User: The target is an anti-sigma factor antagonist from Actinomycetes: MTHTDGAARPDRLSITTDTVDDVRVVAARGEIDYSNRDRFAQALLPPGTTAPPRTVLDLTGVTFMDSTGLNALIAAHLAATRTEGWLRLVCPQGPVLRVIQLVGVDAAVGCHPTLHHALRA

The starting design is a 68-residue minibinder: PTREEIDKYIRVLASFLRDGAEIDFEKLLTYLLREVPAEELLAAAERYVDPGDPAYARIVRRIREGAQ

Folding the sequences together gives this model.
């Protein structure tokens, strides 16, 4: 069987979006790479709006993120800042966190140990 | 770092190299060469980067240069 259409790519990246007290919470699980970068970037775009965007990106379930995911995250941070909003992170673990630290993303975008901390920052 | 973590770092290195973000590659490579023997890094590159991919030759060269 060589049929690989659609069904061969389950749940490499799962994204859920919710709202808590006027803060959009985007939770990602799995791997972020070139194959799903547009979906990840789209999830970070605030809905068309007149209010400054307030977003928490929860990375605790992310097990891999390469340059494409980091670029999307940085672009979303810059866009939010330009419109007087913000983007905050709930820290990933392991190598994902290490890369964020080495490239300096944690200095530019607030990285918080829990969703609770990110919401109250 | 574990073998699984090393593999993930090499995948990230390859992505930065393809995107041309050489500064980020150097910082991550410096960290890896400090923490991981070069032969383990080379083995991971062989697992995750096609030898025909230009990124492979560049990664291998940088690992060998940094191990000198």
């Amino acid at each position: 069987m060589t049929h690989t259409d659609g069904a061969a790519r389950p749940d490499r990246l799962s994204i859920t979006t919710d709202t808590v007290d006027d803060v959009r919470v985007v939770a990602a699980r799995g791997e972020i790479d070139y194959s799903n970068r547009d979906r990840f970037a789209q999830a970070l775009l605030p809905p068309g709006t007149t209010a400054p965007p307030r977003t928490v990106l929860d990375l605790t379930g992310v097990t891999f993120m390469d340059s494409t995911g980091l670029n999307a995250l940085i672009a979303a941070h810059l866009a939010a800042t330009r419109t007087e909003g913000w983007l905050r992170l709930v820290c990933p673990q392991g190598p994902v966190l290490r890369v964020i630290q080495l490239v300096g993303v944690d200095a530019a975008v607030g990285c918080h140990p829990t969703l609770h901390h990110a919401l109250r920052a | 770092p574990t073998r699984e973590e090393i593999d993930k770092y090499i995948r990230v290195l390859a992505s930065f190299l393809r995107d041309g973000a050489e500064i980020d590659f150097e910082k991550l490579l410096t960290y890896l060469l400090r923490e991981v023997p070069a032969e383990e890094l080379l083995a991971a590159a062989e697992r995750y980067v096609d030898p025909g991919d230009p990124a492979y030759a560049r990664i291998v060269r940088r690992i060998r240069e940094g191990a000198q």

How does it sit on the target?

Advisor: All structures and binding outcomes here are predictions, with no experimental measurements behind them. On the binder's first helix, Glu5, Tyr9 and Val12 cover target Pro95, Arg98 and Val99, while Lys8, Arg11 and Val12 surround target Phe64. Binder Ser15, Phe16 and Asp19 gather at target Ser67. The second helix lies against target Arg98, Leu102 and Val103. This design is the first template, meaning the best so far, from which each mutant is made.

User: Binder Ser15 touches target Asp66 and hydrogen-bonds to Ser67; binder Tyr31 rests on target Arg98 and Leu102. Is S15N with Y31V likely to hurt the interaction?

Advisor: Yes, it likely hurts badly, and no reliable pose emerges. Asparagine may crowd serine's site, and valine may lack tyrosine's reach.

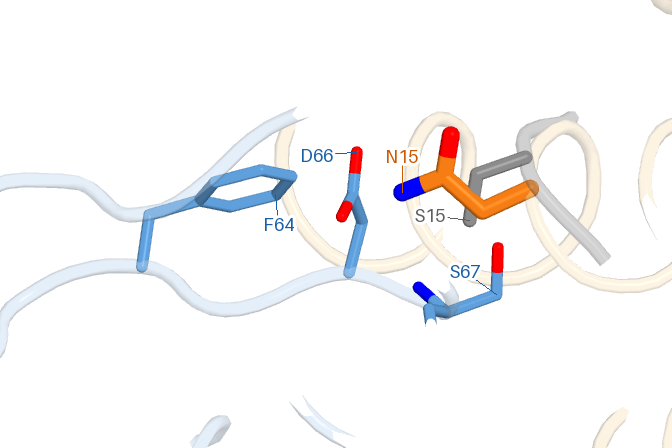
S15N overlaid on the template's pose, with the old side chain gray, the new one orange, and target Phe64, Asp66 and Ser67 blue. Each close-up shows one of several predicted models, with close polar atoms joined by dashes; the text follows the consensus of the predictions, so the two can differ.

User: Binder Lys8 hydrogen-bonds to the target's Thr63 backbone, and binder Asp19 to target Ser67. Does K8F with D19Q retain, exceed or fall short of the template's binding?

Advisor: It falls far short in the prediction, with no dependable placement. Phenylalanine cannot donate lysine's hydrogen bond, and glutamine may overshoot aspartate's partner.

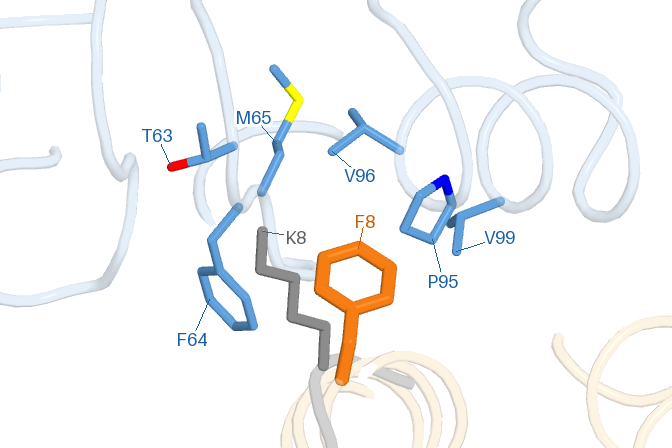
K8F near target Thr63, Phe64 and Pro95.

User: Binder Tyr9 touches target Pro95, Arg98 and Val99; binder Arg11 salt-bridges target Glu31. Should Y9R with R11M keep, gain or lose binding?

Advisor: It is likely to lose a great deal, and its pose is uncertain. Target Arg98 may repel the new arginine, while methionine removes a positive charge beside acidic target residues.

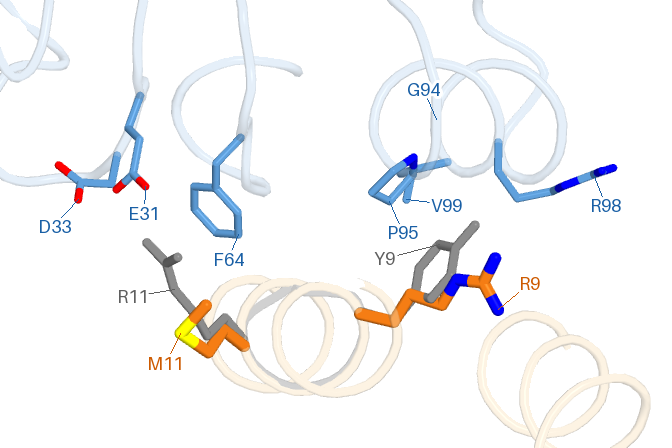
Y9R and R11M overlaid on the template's pose, near target Glu31, Phe64 and Arg98.

User: Binder Phe16 lies against target Ser67 and Leu70, and binder Tyr31 against target Arg98 and Leu102. Is complex formation favoured or disfavoured by F16N with Y31S?

Advisor: Strongly disfavoured in the model, with no convincing complex. Trading two aromatic rings for small polar groups probably sacrifices hydrophobic packing.

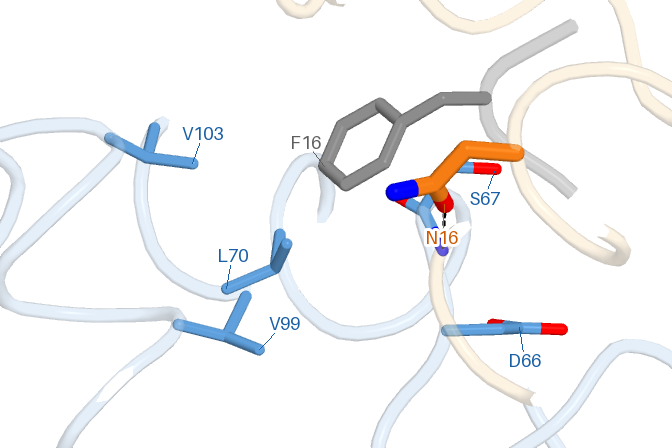
F16N near target Ser67, Leu70 and Val103.

User: Binder Tyr9 covers the patch around target Arg98, and binder Asp24 touches target Val103. Would Y9E with D24L hurt?

Advisor: No, the interaction probably stays about the same, so the template stands. Binder Glu9 salt-bridges target Arg98, binder Leu24 touches target Val103, and binder Arg11 adds a salt bridge to target Asp33. The charge pairs may offset the lost ring.

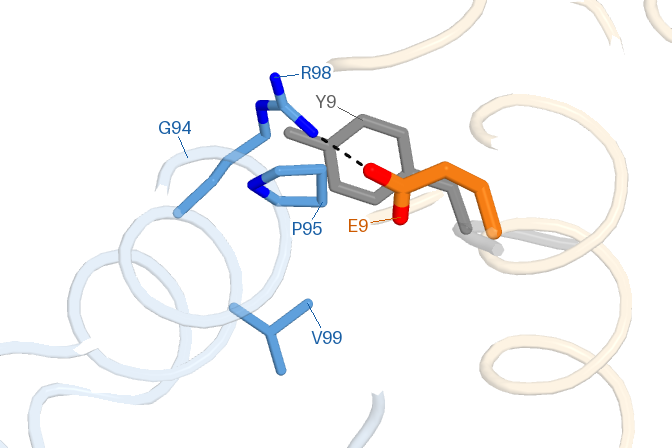
Y9E near target Pro95, Arg98 and Val99.

User: S15T and Y31T alter the serine at target Ser67 and the tyrosine on target Arg98 and Leu102. Does this mutant match, exceed or trail the template?

Advisor: It trails far behind in predicted binding, without a trustworthy pose. Threonine keeps a hydroxyl, but its branch may crowd position 15, and it offers little surface at 31.

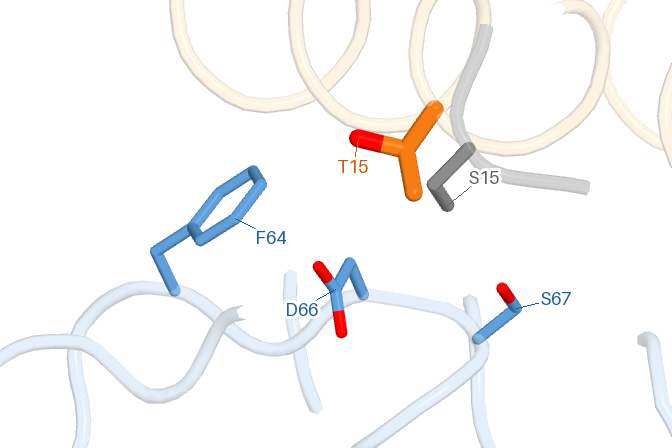
S15T near target Asp66 and Ser67.

User: Binder Arg11 contacts target Glu31 and Phe64; binder Tyr31 contacts target Arg98 and Leu102. Is binding kept, gained or lost with R11E and Y31L?

Advisor: A large loss is expected, and the placement is unresolved. Glutamate may be repelled by target Glu31 and Asp33, and leucine lacks a broad aromatic face.

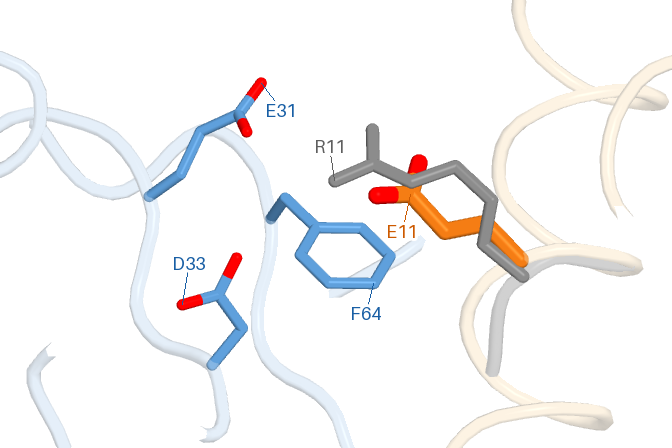
R11E overlaid on the template's pose, near target Glu31, Asp33 and Phe64.

User: Binder Glu5 touches target Pro95. Does E5P favour the complex when R11E also replaces the partner of target Glu31?

Advisor: The pair is predicted to disfavour it strongly, leaving no clear pose. The same repulsion could apply, and proline may disturb the first helix.

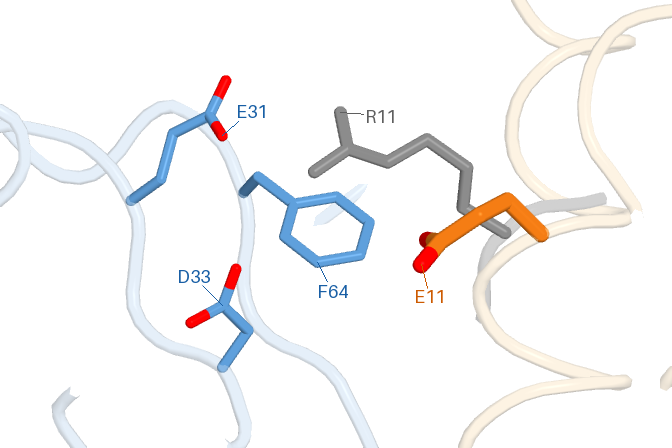
R11E superimposed on the template's pose, beside target Glu31, Asp33 and Phe64.

User: Binder Ser15 and Phe16 both meet target Ser67. Is S15R with F16N likely to hurt?

Advisor: Yes, probably severely, and the binder cannot be placed reliably. Arginine may be too bulky for serine's site, while asparagine gives up the neighbouring ring's packing.

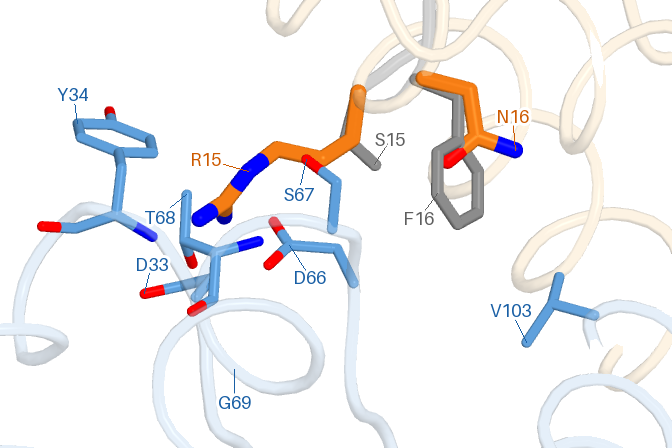
S15R and F16N overlaid on the template's pose, near target Asp66, Ser67 and Val103.

User: Binder Lys8 contacts target Thr63 and Phe64; binder Tyr9 contacts target Pro95, Arg98 and Val99. Does K8R with Y9F retain, exceed or fall short of the template's binding?

Advisor: It is computed to fall far short, with no settled pose. Both substitutions are conservative, and the contacts do not explain the loss.

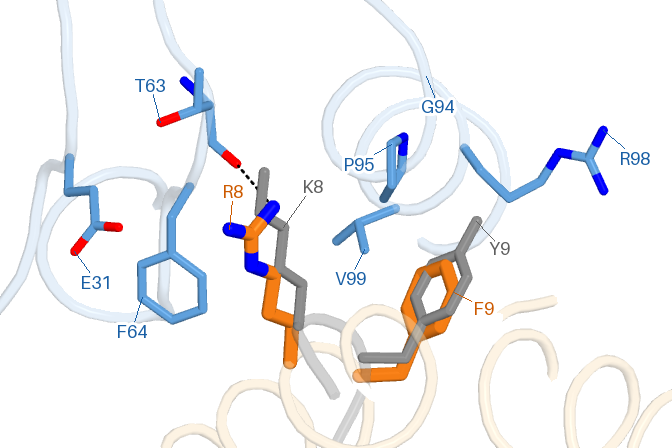
K8R and Y9F near target Thr63, Phe64 and Arg98.

User: Binder Asp19 hydrogen-bonds to target Ser67, and binder Tyr31 covers target Arg98 and Leu102. Should D19L with Y31E keep, gain or lose binding?

Advisor: It likely loses heavily, and no credible arrangement appears. Leucine cannot make that hydrogen bond, and glutamate probably suits target Leu102 poorly.

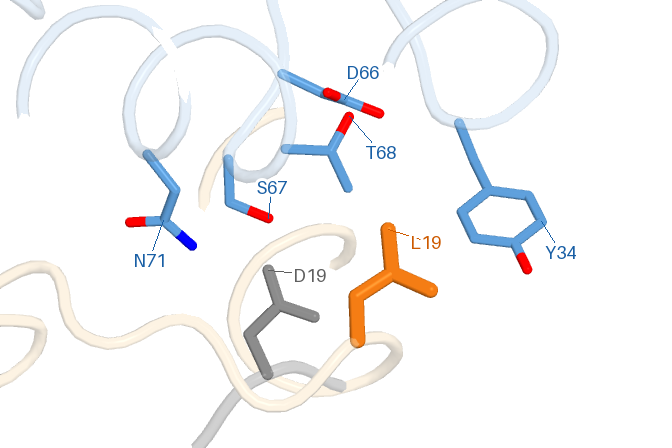
D19L near target Ser67, Thr68 and Asn71.

User: Binder Arg11 contacts target Glu31 and Phe64, while binder Lys27 only grazes target Leu102. Is complex formation favoured or disfavoured by R11K with K27I?

Advisor: Strongly favoured in the prediction, and both substitutions enter the template. Binder Lys11 stays on target Phe64 without the salt bridge, and binder Ile27 settles against target Leu102. Binder Ser15 trades two hydrogen bonds to target Ser67 for packing, while binder Asp19 gains packing there and a hydrogen bond to target Asn71. Hydrophobic contact or a subtly reseated first helix could be responsible.

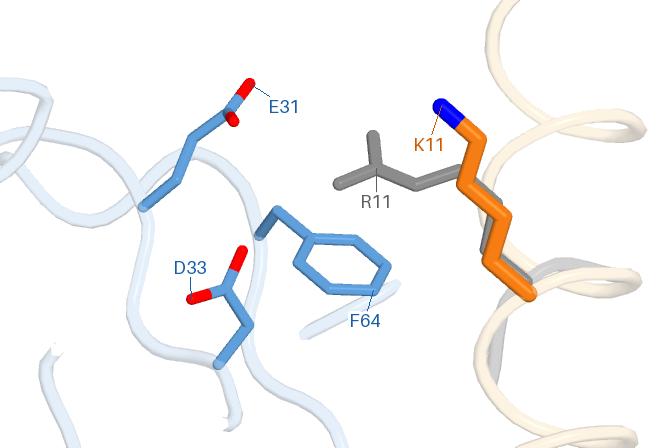
R11K near target Glu31, Asp33 and Phe64.

User: Binder Asp19 now bonds to target Ser67 and Asn71, and binder Ile27 touches target Leu102. Would D19T with I27L hurt?

Advisor: Yes, it likely hurts greatly, leaving the pose in doubt. Threonine probably cannot reproduce both of aspartate's hydrogen bonds, though leucine's different shape may contribute.

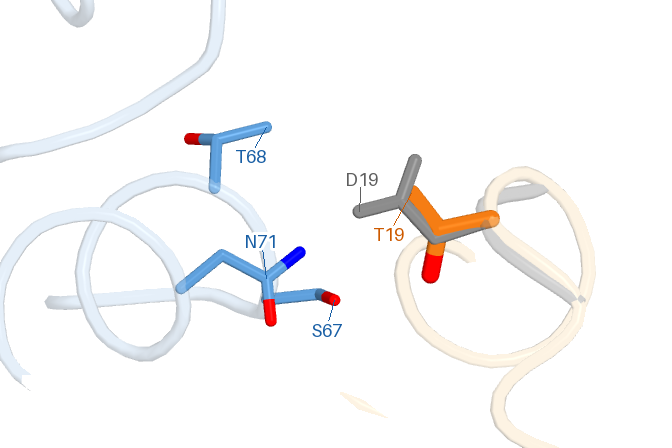
D19T overlaid on the template's pose, near target Ser67 and Asn71.

User: Binder Lys11 rests on target Phe64, and binder Ile27 on target Leu102. Does K11R with I27A match, exceed or trail the template?

Advisor: Its modelled binding trails by a wide margin. Binder Ala27 still touches target Leu102. Binder Arg11 regains target Glu31 but sits near target Arg12, a like charge. Binder Ser15 recovers its earlier hydrogen bonds, while binder Asp19 loses target Asn71. The repulsion and that lost bond may outweigh the gains.

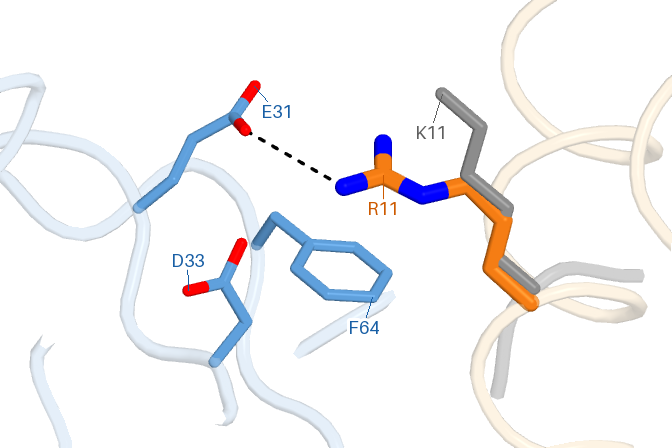
K11R near target Glu31, Asp33 and Phe64.

User: Binder Phe16 touches target Ser67 and Leu70; binder Tyr31 touches target Leu102 and now hydrogen-bonds to Arg98. Is binding kept, gained or lost with F16T and Y31M?

Advisor: Much is likely lost, and no firm pose remains. Neither replacement is aromatic, suggesting that at least one site needs a ring.

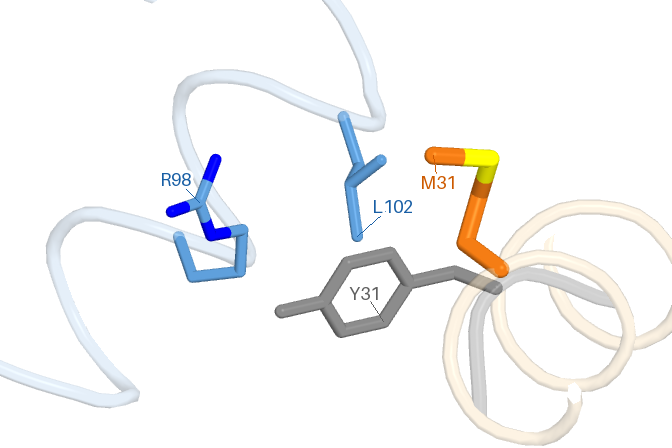
Y31M overlaid on the template's pose, near target Arg98 and Leu102.

User: Binder Val12 touches target Phe64 and Val99, and binder Asp24 touches target Val103. Does V12T with D24S favour or disfavour the complex?

Advisor: It is predicted to disfavour it strongly. Binder Thr12 keeps target Val99 but loses Phe64, and binder Ser24 only brushes target Val103. A hydroxyl at position 12 probably fits poorly between hydrophobic neighbours.

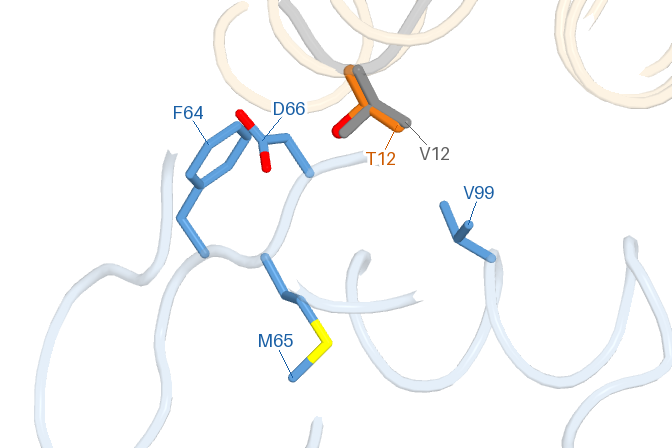
V12T near target Phe64 and Val99.

User: Binder Asp24 and Ile27 meet target Val103 and Leu102, respectively. Is D24S with I27A likely to hurt?

Advisor: No, the interaction probably stays much the same, and the template is unchanged. Binder Ser24 touches target Val103, while binder Ala27 hardly reaches target Leu102. This tolerance suggests that V12T and K11R drive the losses in their respective pairs.

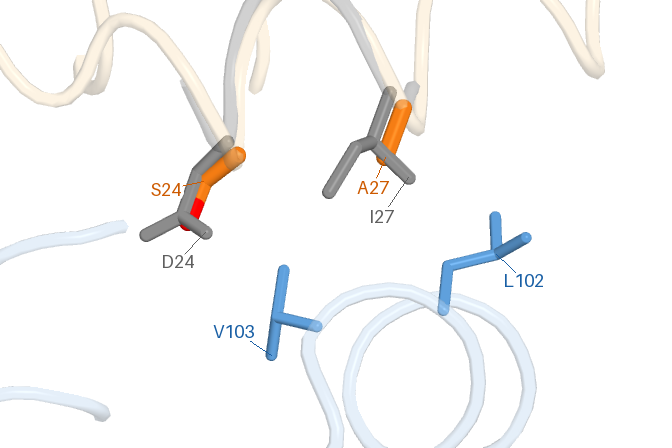
D24S and I27A near target Leu102 and Val103.

User: Binder Tyr31 contacts target Arg98 and Leu102; Tyr48, on the binder's third helix, makes no lasting target contact. Does Y31W with Y48N retain, exceed or fall short of the template's binding?

Advisor: It exceeds it in the prediction, and both substitutions are kept. Binder Trp31 covers the same two residues without tyrosine's hydrogen bond. Its larger ring may pack better, though an indirect effect of Y48N remains possible.

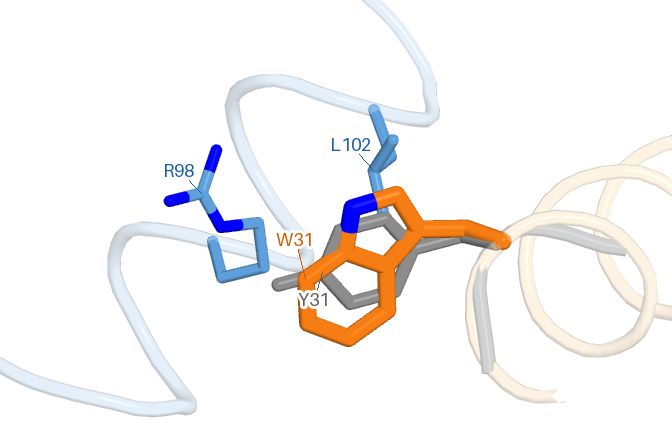
Y31W near target Arg98 and Leu102.

User: Which design is best overall?

Advisor: The one carrying R11K, K27I, Y31W and Y48N, which has a confidently modelled interface and far better predicted binding than the start: PTREEIDKYIKVLASFLRDGAEIDFEILLTWLLREVPAEELLAAAERNVDPGDPAYARIVRRIREGAQ

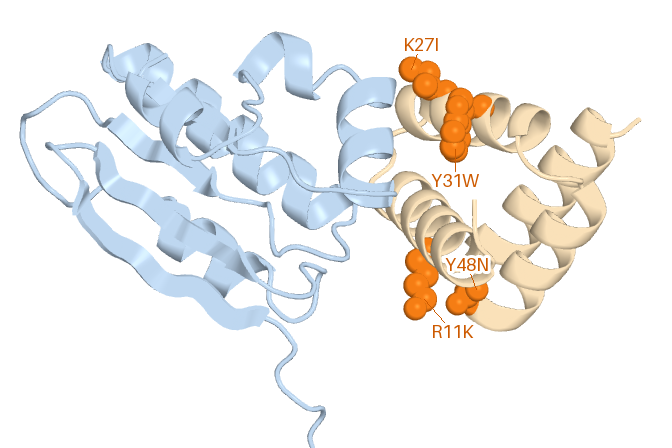
The final complex, with the target pale blue, the binder pale orange, and side chains that differ from the start as orange spheres.

User: What does this target want from a binder?

Advisor: The substitutions come in pairs, so individual preferences are inferred. On the binder's first helix, the predictions favour lysines at 8 and 11 against target Phe64, and nonpolar valine at 12 between target Phe64 and Val99. Around target Ser67, they favour a small serine at 15, phenylalanine at 16, and an aspartate at 19 that also reaches target Asn71.

On the second helix, they favour a large aromatic at 31 over target Arg98 and Leu102. Binder Leu28 touches target Val99 but is untested. Binder positions 24 and 27 look more forgiving, and 9 accepts glutamate, at least alongside D24L.

The predictions argue against glutamate or arginine at binder position 11, polarity at 12, extra bulk at 15, replacing the aspartate at 19, and removing the rings at 16 and 31.